Mutating a nanobody against N-(5'-phosphoribosyl)anthranilate isomerase

The target was N-(5'-phosphoribosyl)anthranilate isomerase from Candidatus Caldatribacterium.

Target sequence: MPAVKVCGITRMEDALALASLEVWALGFIFVPGSPRFVHPETVREIVEHLQRKVLTVGVFQNSSLQEVRSIRDFCRLDLVQLHGDEDPAFCERLGGGVIKAFGVGERFSLEEVQEYISRVSYVLFDTLKGGKRGGTGEAFQWEVVAPFVSAASCPTIVAGGLTLENIPRLLRVLSPFALDVNSGFEIAPGKKDIQKVRELLLLLQGR

Starting nanobody, numbered sequentially along the chain: QVQLVESGGGLVQPGRSLRLSCAASGYTFSRSLMAWYRQAPGKQRELVASILNAANINYADSVKGRFTISRDNGKNTVYLQMNSLKPEDTAVYYCNVITYNYWGQGTQVTVSS

In silico complex, binder last:
Amino acid sequence: MPAVKVCGITRMEDALALASLEVWALGFIFVPGSPRFVHPETVREIVEHLQRKVLTVGVFQNSSLQEVRSIRDFCRLDLVQLHGDEDPAFCERLGGGVIKAFGVGERFSLEEVQEYISRVSYVLFDTLKGGKRGGTGEAFQWEVVAPFVSAASCPTIVAGGLTLENIPRLLRVLSPFALDVNSGFEIAPGKKDIQKVRELLLLLQGR
Amino acid sequence: QVQLVESGGGLVQPGRSLRLSCAASGYTFSRSLMAWYRQAPGKQRELVASILNAANINYADSVKGRFTISRDNGKNTVYLQMNSLKPEDTAVYYCNVITYNYWGQGTQVTVSS
Repeated sequence: MPAVKVCGITRMEDALALASLEVWALGFIFVPGSPRFVHPETVREIVEHLQRKVLTVGVFQNSSLQEVRSIRDFCRLDLVQLHGDEDPAFCERLGGGVIKAFGVGERFSLEEVQEYISRVSYVLFDTLKGGKRGGTGEAFQWEVVAPFVSAASCPTIVAGGLTLENIPRLLRVLSPFALDVNSGFEIAPGKKDIQKVRELLLLLQGR
Repeated sequence: QVQLVESGGGLVQPGRSLRLSCAASGYTFSRSLMAWYRQAPGKQRELVASILNAANINYADSVKGRFTISRDNGKNTVYLQMNSLKPEDTAVYYCNVITYNYWGQGTQVTVSS
């Protein structure tokens, strides 16, 4: 049964409700221009109210090492997720608690991932379409990453266009450590559908 | 300050069993992804097993059916039951908190006739 990460948290009430459902992790996006961008001051306040009941993840894309460290420490985040072109050395210099995300598109190769395995805590696969990582709402072809997930070289998180409808199909193809859900579990951008997340958790427990 | 202390390693004959323990202190245990890694001489360190909870456990193919990972959150301890040991299981076994990337000192397991 995969764990559940809910990304794109912008609201205190959503964070608290999801923590009470015992999801594994919550994601906060620090990518300028994202419709789910959230200011570090808001995240710090949310994290304080969560009282460590759920893991907290800061999501970055091509930010400087100094900026990633500064926001992580200020917000007291458990993990950082690197969603850009950050190389293995960048991941290693963070010292631990790193999720490295890879955009799976037409030119993707699992060989890209091999240099990261010993330098990160988790690998994340997300949809890449039109040069854009994440936020597309579309699922990638999961068979592409099945060899890596089945080899279990590193705990793997699968993201990208996940919904209540397609997750059962994903689980017939992959056995990931966790699922990362975002837009498919929202009422509107930045506002989570708590009941839909509850339904996901029940689906994972029952089947 | 996080401390991980492995125990239970040793020298055993092929086909025998060992149970490794990892006692954790200094952080919240119950939400962390815990793992056992191993490193044989001249080889890269590899994941053996990981556990978040009883419903979220993963094993490397080479140990499936022979090794069992478990945890006791009340004792802040992770276990690795290793059955049907083979010479290729010879390695230093490390406890790891994957979530925060904390490592123990390692315990030697040697499987030899």

Every structure described here, and every rise, fall or lack of change in binding, was estimated by computation rather than measured.

The first step changed the binder's Leu33 to Tyr in CDR1 and Ala55 to Asn in CDR2. Leu33 had rested against the target's Tyr122, Pro155 and Phe177, while Ala55 lay against its Met1, sharing a backbone hydrogen bond. Computed binding went down sharply, and the starting design remained the reference. The variant could not be placed reliably on the target. Either larger side chain may have crowded the interface.

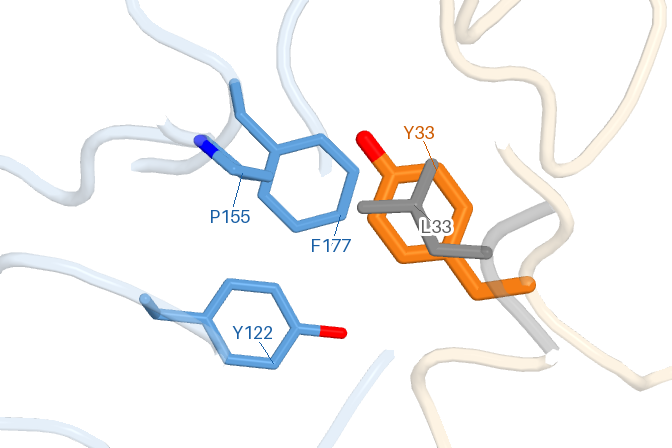
Leu33 to Tyr beside the target's Tyr122, Pro155 and Phe177, with the old side chain gray, the new one orange and target residues blue, as in all close-ups. Only one of the repeated predictions is pictured each time, with dashes for its possible hydrogen bonds; the text counts only contacts that most of the models share.

Step 2 changed Ser32 to Ile in CDR1, where the serine had made no lasting contact with the target. The variant was predicted to bind more tightly and became the reference. Ile32 only grazed the target's Leu55, but the binder's neighboring Arg31 now lay against the target's Glu22. With so little direct contact, the branched side chain may have helped by settling the loop.

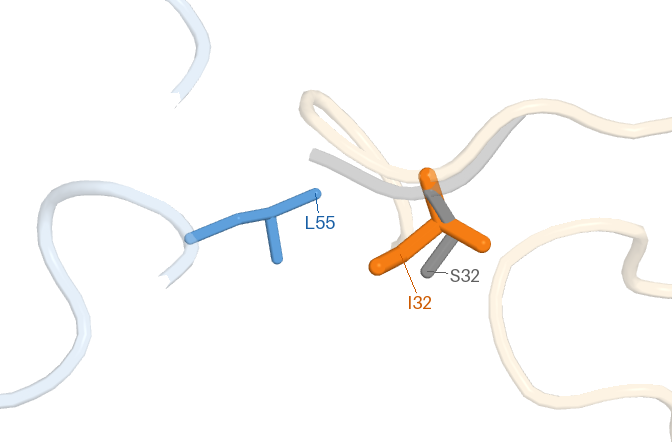
Ser32 to Ile, with the target's Leu55.

Step 3 changed Tyr59 to Ala in CDR2. The tyrosine had just brushed the target's Ala152. The mutation was predicted to be harmless but no improvement, and was not kept. Alanine made the same faint contact, suggesting that the ring contributed little to the interface.

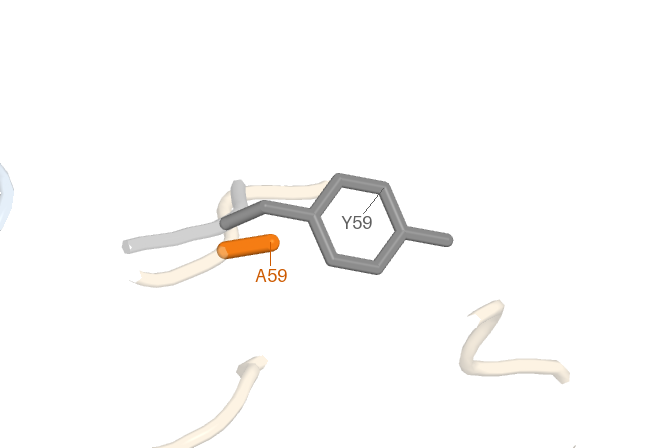
Tyr59 to Ala, with no target residue near enough to be drawn.

In step 4, Asn58 was changed to Leu. This CDR2 residue had also been in only faint contact with the target's Ala152. Computed binding went down, so the reference stood. Leu58 reached the target's Phe177, but the binder's Arg31 lost a backbone hydrogen bond to the target's Trp24. The added hydrophobic contact may have come at the price of a shifted fit.

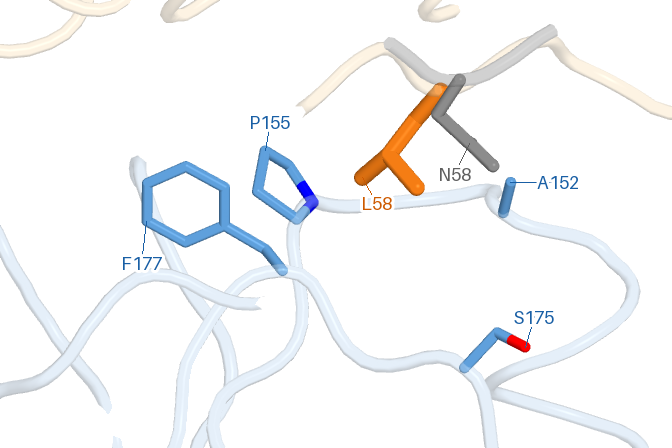
Asn58 to Leu, with the target's Ala152, Pro155, Ser175 and Phe177.

Step 5 combined Asn56 to Asp with Tyr59 to Phe, both in CDR2. Asn56 had hydrogen-bonded to the backbone of the target's Met1 and Phe177 and leaned on Phe177, whereas Tyr59 hardly met the target. The pair was predicted to be very harmful and was discarded. No dependable binding arrangement emerged. Aspartate adds a charge and lacks asparagine's hydrogen-bond-donating amide, making it the likelier cause, although it was not tested alone.

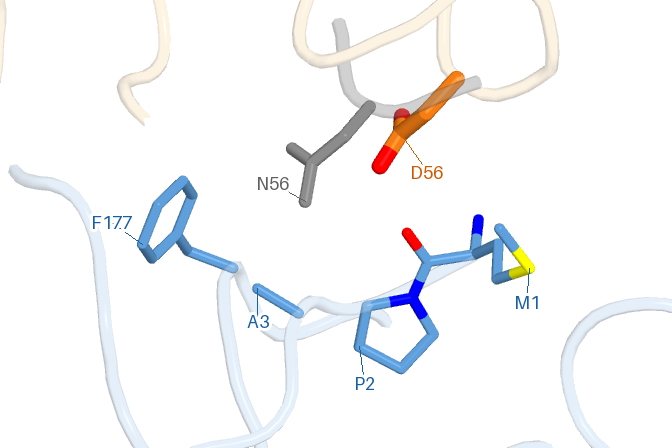
Asn56 to Asp, with the target's Met1, Pro2, Ala3 and Phe177.

Step 6 changed Leu33 to Phe, at the contact with the target's Tyr122, Pro155 and Phe177. This variant was predicted to bind more weakly and was set aside. The ring reached the target's Ala3 and Trp24 but left Pro155. The binder's Ile32 and Ser50 gained packing, while its Leu52 and Ala55 lost some, and its Asn56 traded a hydrogen bond to the target's Phe177 for one to Pro2. The bulkier residue apparently displaced CDR2.

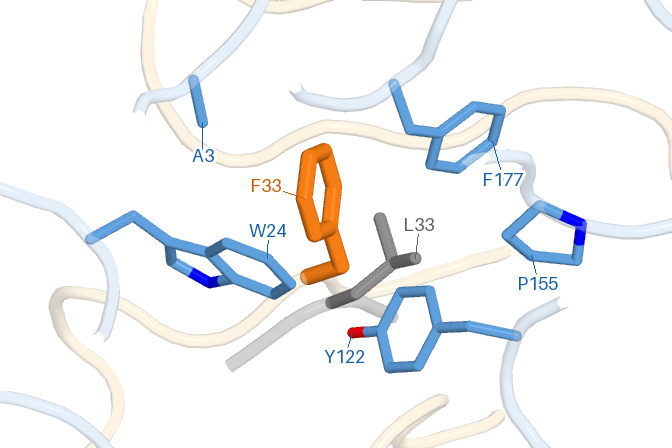
Leu33 to Phe, with the target's Ala3, Trp24, Tyr122, Pro155 and Phe177.

Step 7 paired Leu33 to Met with Tyr59 to Ile, replacing the leucine on that same hydrophobic patch and the tyrosine near the target's Ala152. Computed binding fell steeply, and neither mutation was kept. Met33 held the target's Pro155 and Phe177 but not Tyr122, Ile59 made no stable contact, and the binder's Arg31 lost its bond to the target's Trp24. Flexible methionine may have fitted less snugly than leucine, though Ile59 could also have contributed.

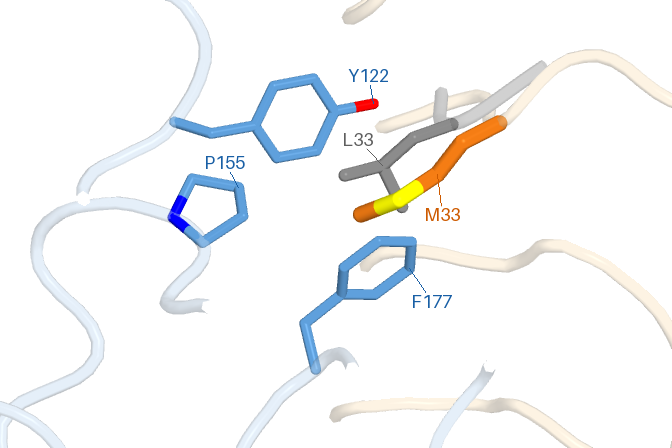
Leu33 to Met, with the target's Tyr122, Pro155 and Phe177.

Step 8 changed Arg31 to Ser in CDR1. The arginine had lain against the target's Glu22 and Lys53, hydrogen-bonding to the backbone of Lys53 and, through its own backbone, to Trp24. Computed binding was essentially unchanged, as was the reference. Serine retained only the bond to Trp24, so the long, charged side chain seemed to offer little net benefit.

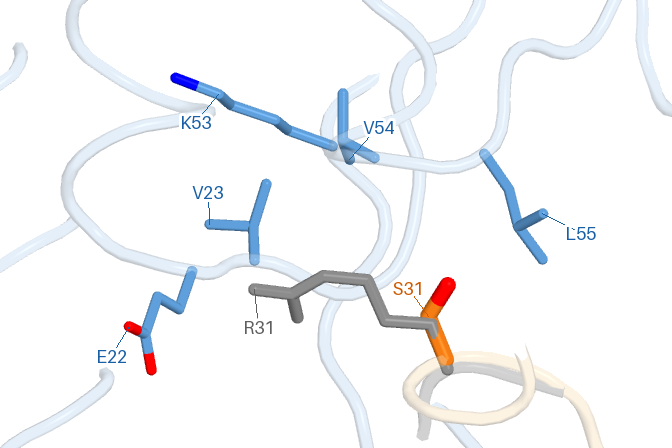
Arg31 to Ser, with the target's Glu22, Val23, Lys53, Val54 and Leu55.

Step 9 shortened two side chains, changing Leu33 to Val and, in CDR3, Thr99 to Ser. Leu33 had covered the target's Tyr122, Pro155 and Phe177, while Thr99 sat against its Leu55 and Leu79 and hydrogen-bonded to Tyr122. The combination was predicted to be harmful and was dropped. Val33 no longer reached Pro155, and Ser99 made only glancing contacts, without the hydrogen bond. The binder's Phe29 gained contact with the target's Arg52, but this probably could not offset the looser packing.

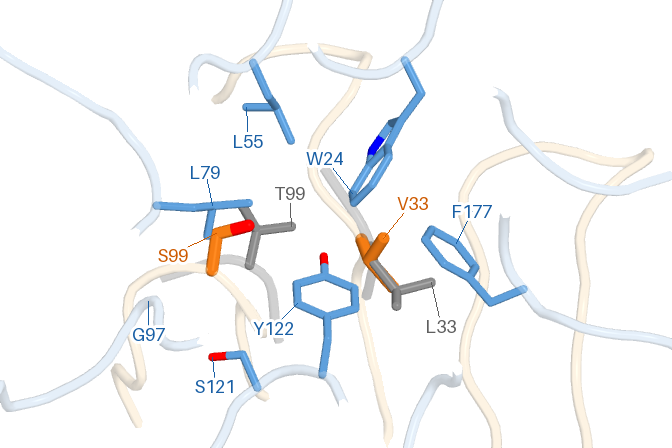
Thr99 to Ser and Leu33 to Val, with the target's Trp24, Leu55, Leu79, Gly97, Ser121, Tyr122 and Phe177.

Step 10 changed Thr99 to Tyr and Asn101 to Phe in CDR3. The threonine had been nestled among the target's Leu55, Leu79 and Tyr122, and the asparagine had rested on its Gly96. The variant was predicted to bind much more weakly and was not retained. Its position on the target was uncertain. There may have been too little room for one or both rings.

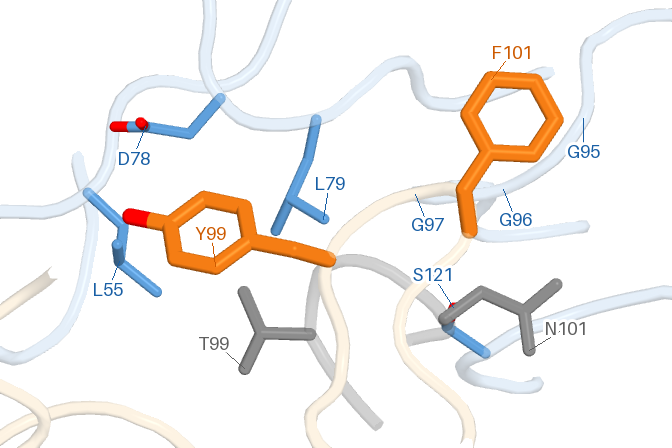
Thr99 to Tyr and Asn101 to Phe, laid onto the reference's pose, with the target's Leu55, Asp78, Leu79, Gly95, Gly96, Gly97 and Ser121.

Step 11 changed Tyr100 to His and Asn101 to Lys. Tyr100 had both packed against and hydrogen-bonded to the target's Asp78, while Asn101 touched its Gly96. Computed binding went down, leaving the reference in place. Lys101 lay along the target's Gly95 and Gly96, but His100 only skimmed Gly97, and the binder's Thr99 lost its bond to the target's Tyr122. Histidine may have been too short to reach Asp78, although the two mutations were not separated.

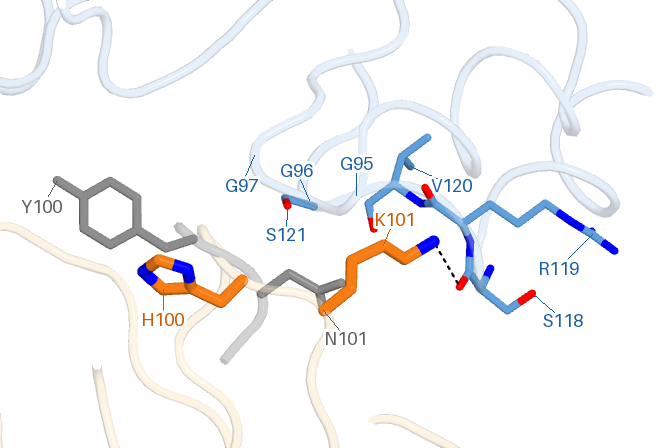
Asn101 to Lys and Tyr100 to His, with the target's Gly95 to Gly97 and Ser118 to Ser121.

Step 12 changed Arg31 to Ile in CDR1 and Ile98 to Val in CDR3. Arg31 had engaged the target's Glu22, Trp24 and Lys53. Ile98 had packed against its Ser121, Tyr122 and Pro155, with a backbone hydrogen bond to Ser121. Computed binding went up, and both mutations entered the new reference. Ile31 settled against the target's Val54 and Leu55, while Val98 kept all its predecessor's contacts except Pro155. The new hydrophobic packing or an easier fit for valine could have supplied the gain.

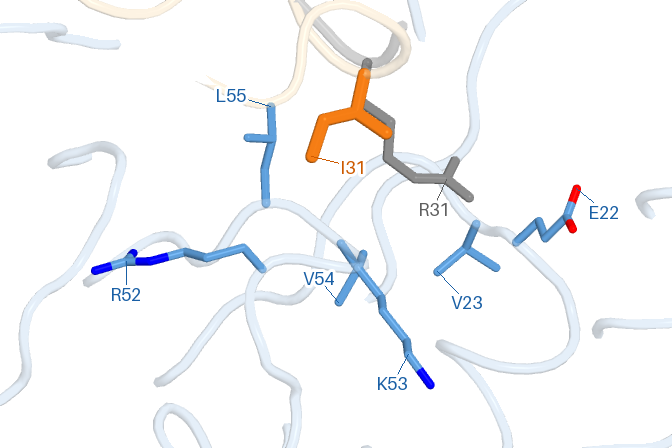
Arg31 to Ile, with the target's Glu22, Val23, Arg52, Lys53, Val54 and Leu55.

Step 13 changed Tyr100 to Leu, replacing the CDR3 partner of the target's Asp78. The mutation was predicted to be harmful and was not kept. Leu100 merely brushed the target's Gly96 and Gly97, although the binder's framework residue Leu47 gained contact with the target's Pro155. As with histidine, Asp78 was left behind, suggesting that tyrosine's reach and hydroxyl group suited this site.

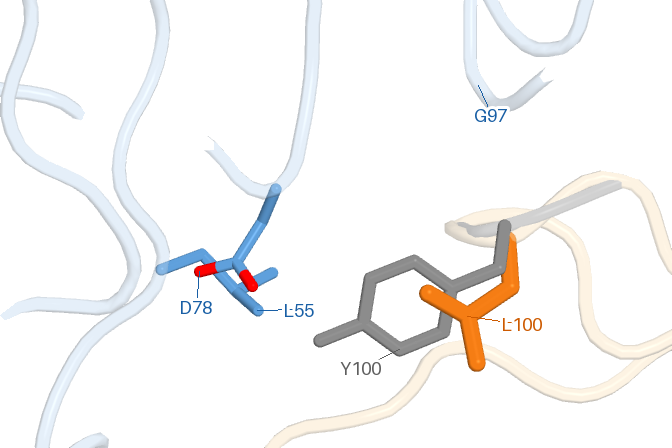
Tyr100 to Leu, with the target's Leu55, Asp78 and Gly97.

Step 14 changed Leu33 to Glu, on the patch formed by the target's Tyr122, Pro155 and Phe177. Computed binding went far down, and the leucine stayed. Glu33 hydrogen-bonded to Tyr122 and still touched Phe177, but left Pro155, while the binder's Val98 lost its packing on the target's Ser121. The new bond probably could not repay the cost of placing a charge against a nonpolar surface.

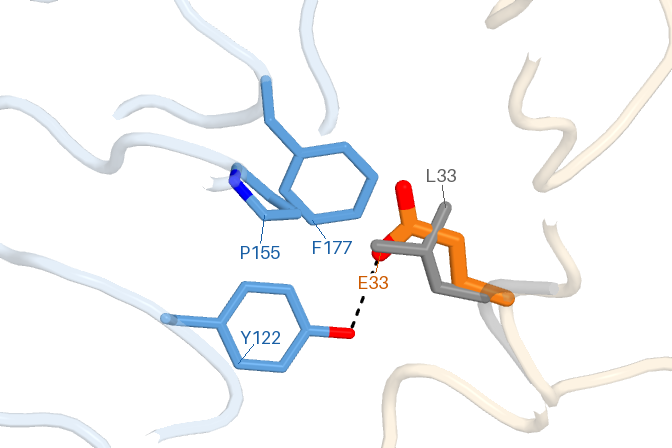
Leu33 to Glu, with the target's Tyr122, Pro155 and Phe177.

Step 15 combined Val98 to Arg with Tyr100 to Gly. Val98 had sat against the target's Ser121 and Tyr122, and Tyr100 had held its Asp78. The variant was predicted to bind far more weakly and was discarded. Arg98 added hydrogen bonds to the backbone of the target's Val120 and Ser121 and reached Pro155. However, Gly100 made only faint contacts, none with Asp78, and the binder's Leu33 came off the target's Tyr122. These losses, perhaps with a floppier loop, apparently outweighed the additions.

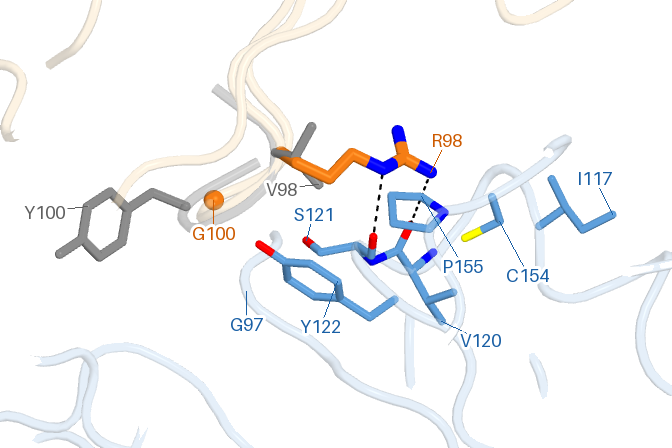
Val98 to Arg and Tyr100 to Gly, with the target's Gly97, Ile117, Val120, Ser121, Tyr122, Cys154 and Pro155.

Step 16 changed Ile31 to Asn, at the contact with the target's Val54 and Leu55. The mutation was predicted to be neutral, and the reference kept its isoleucine. Asn31 gave up that packing and hydrogen-bonded to the backbone of the target's Trp24. Together with the serine result, this suggested that position 31 accepted either polar or hydrophobic contacts.

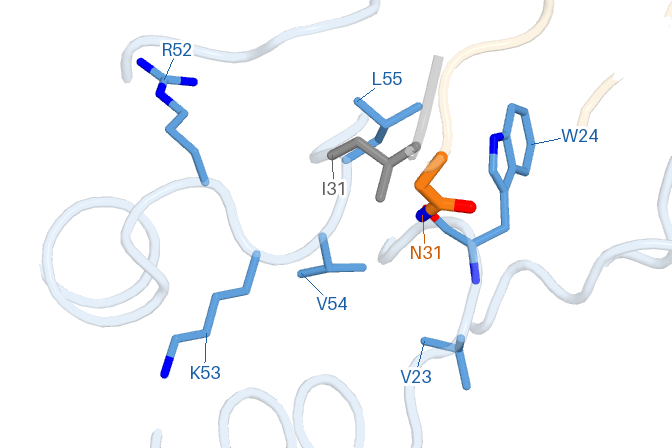
Ile31 to Asn, with the target's Val23, Trp24, Arg52, Lys53, Val54 and Leu55.

Step 17 changed Val98 to Ser and Thr99 to Val. Val98 had packed against the target's Ser121 and Tyr122, and Thr99 against its Leu55 and Leu79, with a hydrogen bond to Tyr122. The pair was predicted to be strongly harmful and was dropped. Ser98 kept the backbone bond to Ser121 but no longer packed there. Val99 touched the target's Leu55 and Asp78, losing Leu79 and the hydrogen bond, and the binder's Tyr100 lost its packing on Asp78. Swapping the polar and nonpolar roles probably mismatched the loop to the surface.

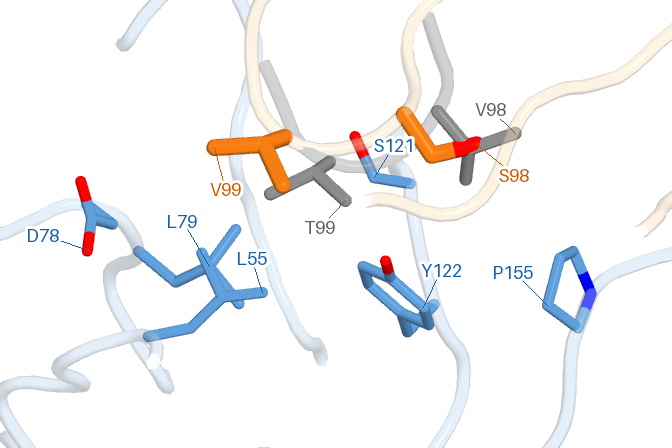
Thr99 to Val and Val98 to Ser, with the target's Leu55, Asp78, Leu79, Ser121, Tyr122 and Pro155.

Step 18 changed Ile32 to Met and Asn56 to Leu. Ile32 had lightly touched the target's Leu55, and Asn56 had hydrogen-bonded to the backbone of its Met1 and Phe177. Computed binding went down heavily, and neither mutation was kept. The variant had no well-defined position on the target. Leucine, like aspartate, cannot donate a side-chain hydrogen bond, which again pointed to position 56 without clearing Met32.

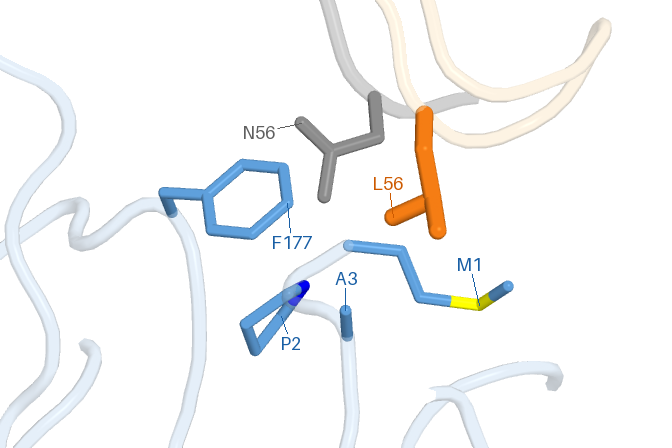
Asn56 to Leu, with the target's Met1, Pro2, Ala3 and Phe177.

The best design was the reference from step 12, carrying Arg31 to Ile, Ser32 to Ile and Ile98 to Val. It was predicted to bind much more tightly than the starting nanobody, with a confidently modelled interface.

Final sequence: QVQLVESGGGLVQPGRSLRLSCAASGYTFSIILMAWYRQAPGKQRELVASILNAANINYADSVKGRFTISRDNGKNTVYLQMNSLKPEDTAVYYCNVVTYNYWGQGTQVTVSS

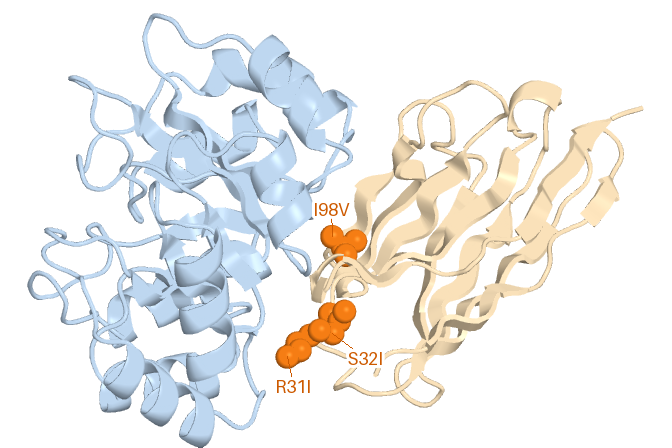
The final complex, with the target pale blue, the binder pale orange and the side chains that differ from the start as orange spheres.

Against this target, the predictions favored leucine at binder position 33, on the patch of Tyr122, Pro155 and Phe177. Phenylalanine and glutamate each fared worse alone, as did every pair that replaced this leucine. In CDR2, they favored asparagine at 56 for bonding to the target's backbone, though it was only changed in pairs. Nearby, the binder's Ala55 met the target's Met1, its Leu52 covered the target's Trp24 and Phe177, and its framework Leu47 lay on the target's Ser153 and Cys154.

In CDR3, the predictions favored a branched hydrophobic residue at 98 against the target's Ser121 and Tyr122, threonine at 99 to pack on its Leu55 and Leu79 while bonding to Tyr122, and tyrosine at 100 to reach its Asp78. The evidence for 98 and 99 again came from paired mutations. In CDR1, isoleucine was preferred to serine at 32, while 31 tolerated varied side chains, and CDR2 could spare the ring at 59. The predictions argued against extra bulk or charge on the hydrophobic patch, leucine at 58, and giving up the hydrogen bonds of Asn56, Thr99 or Tyr100, even when new contacts appeared in exchange.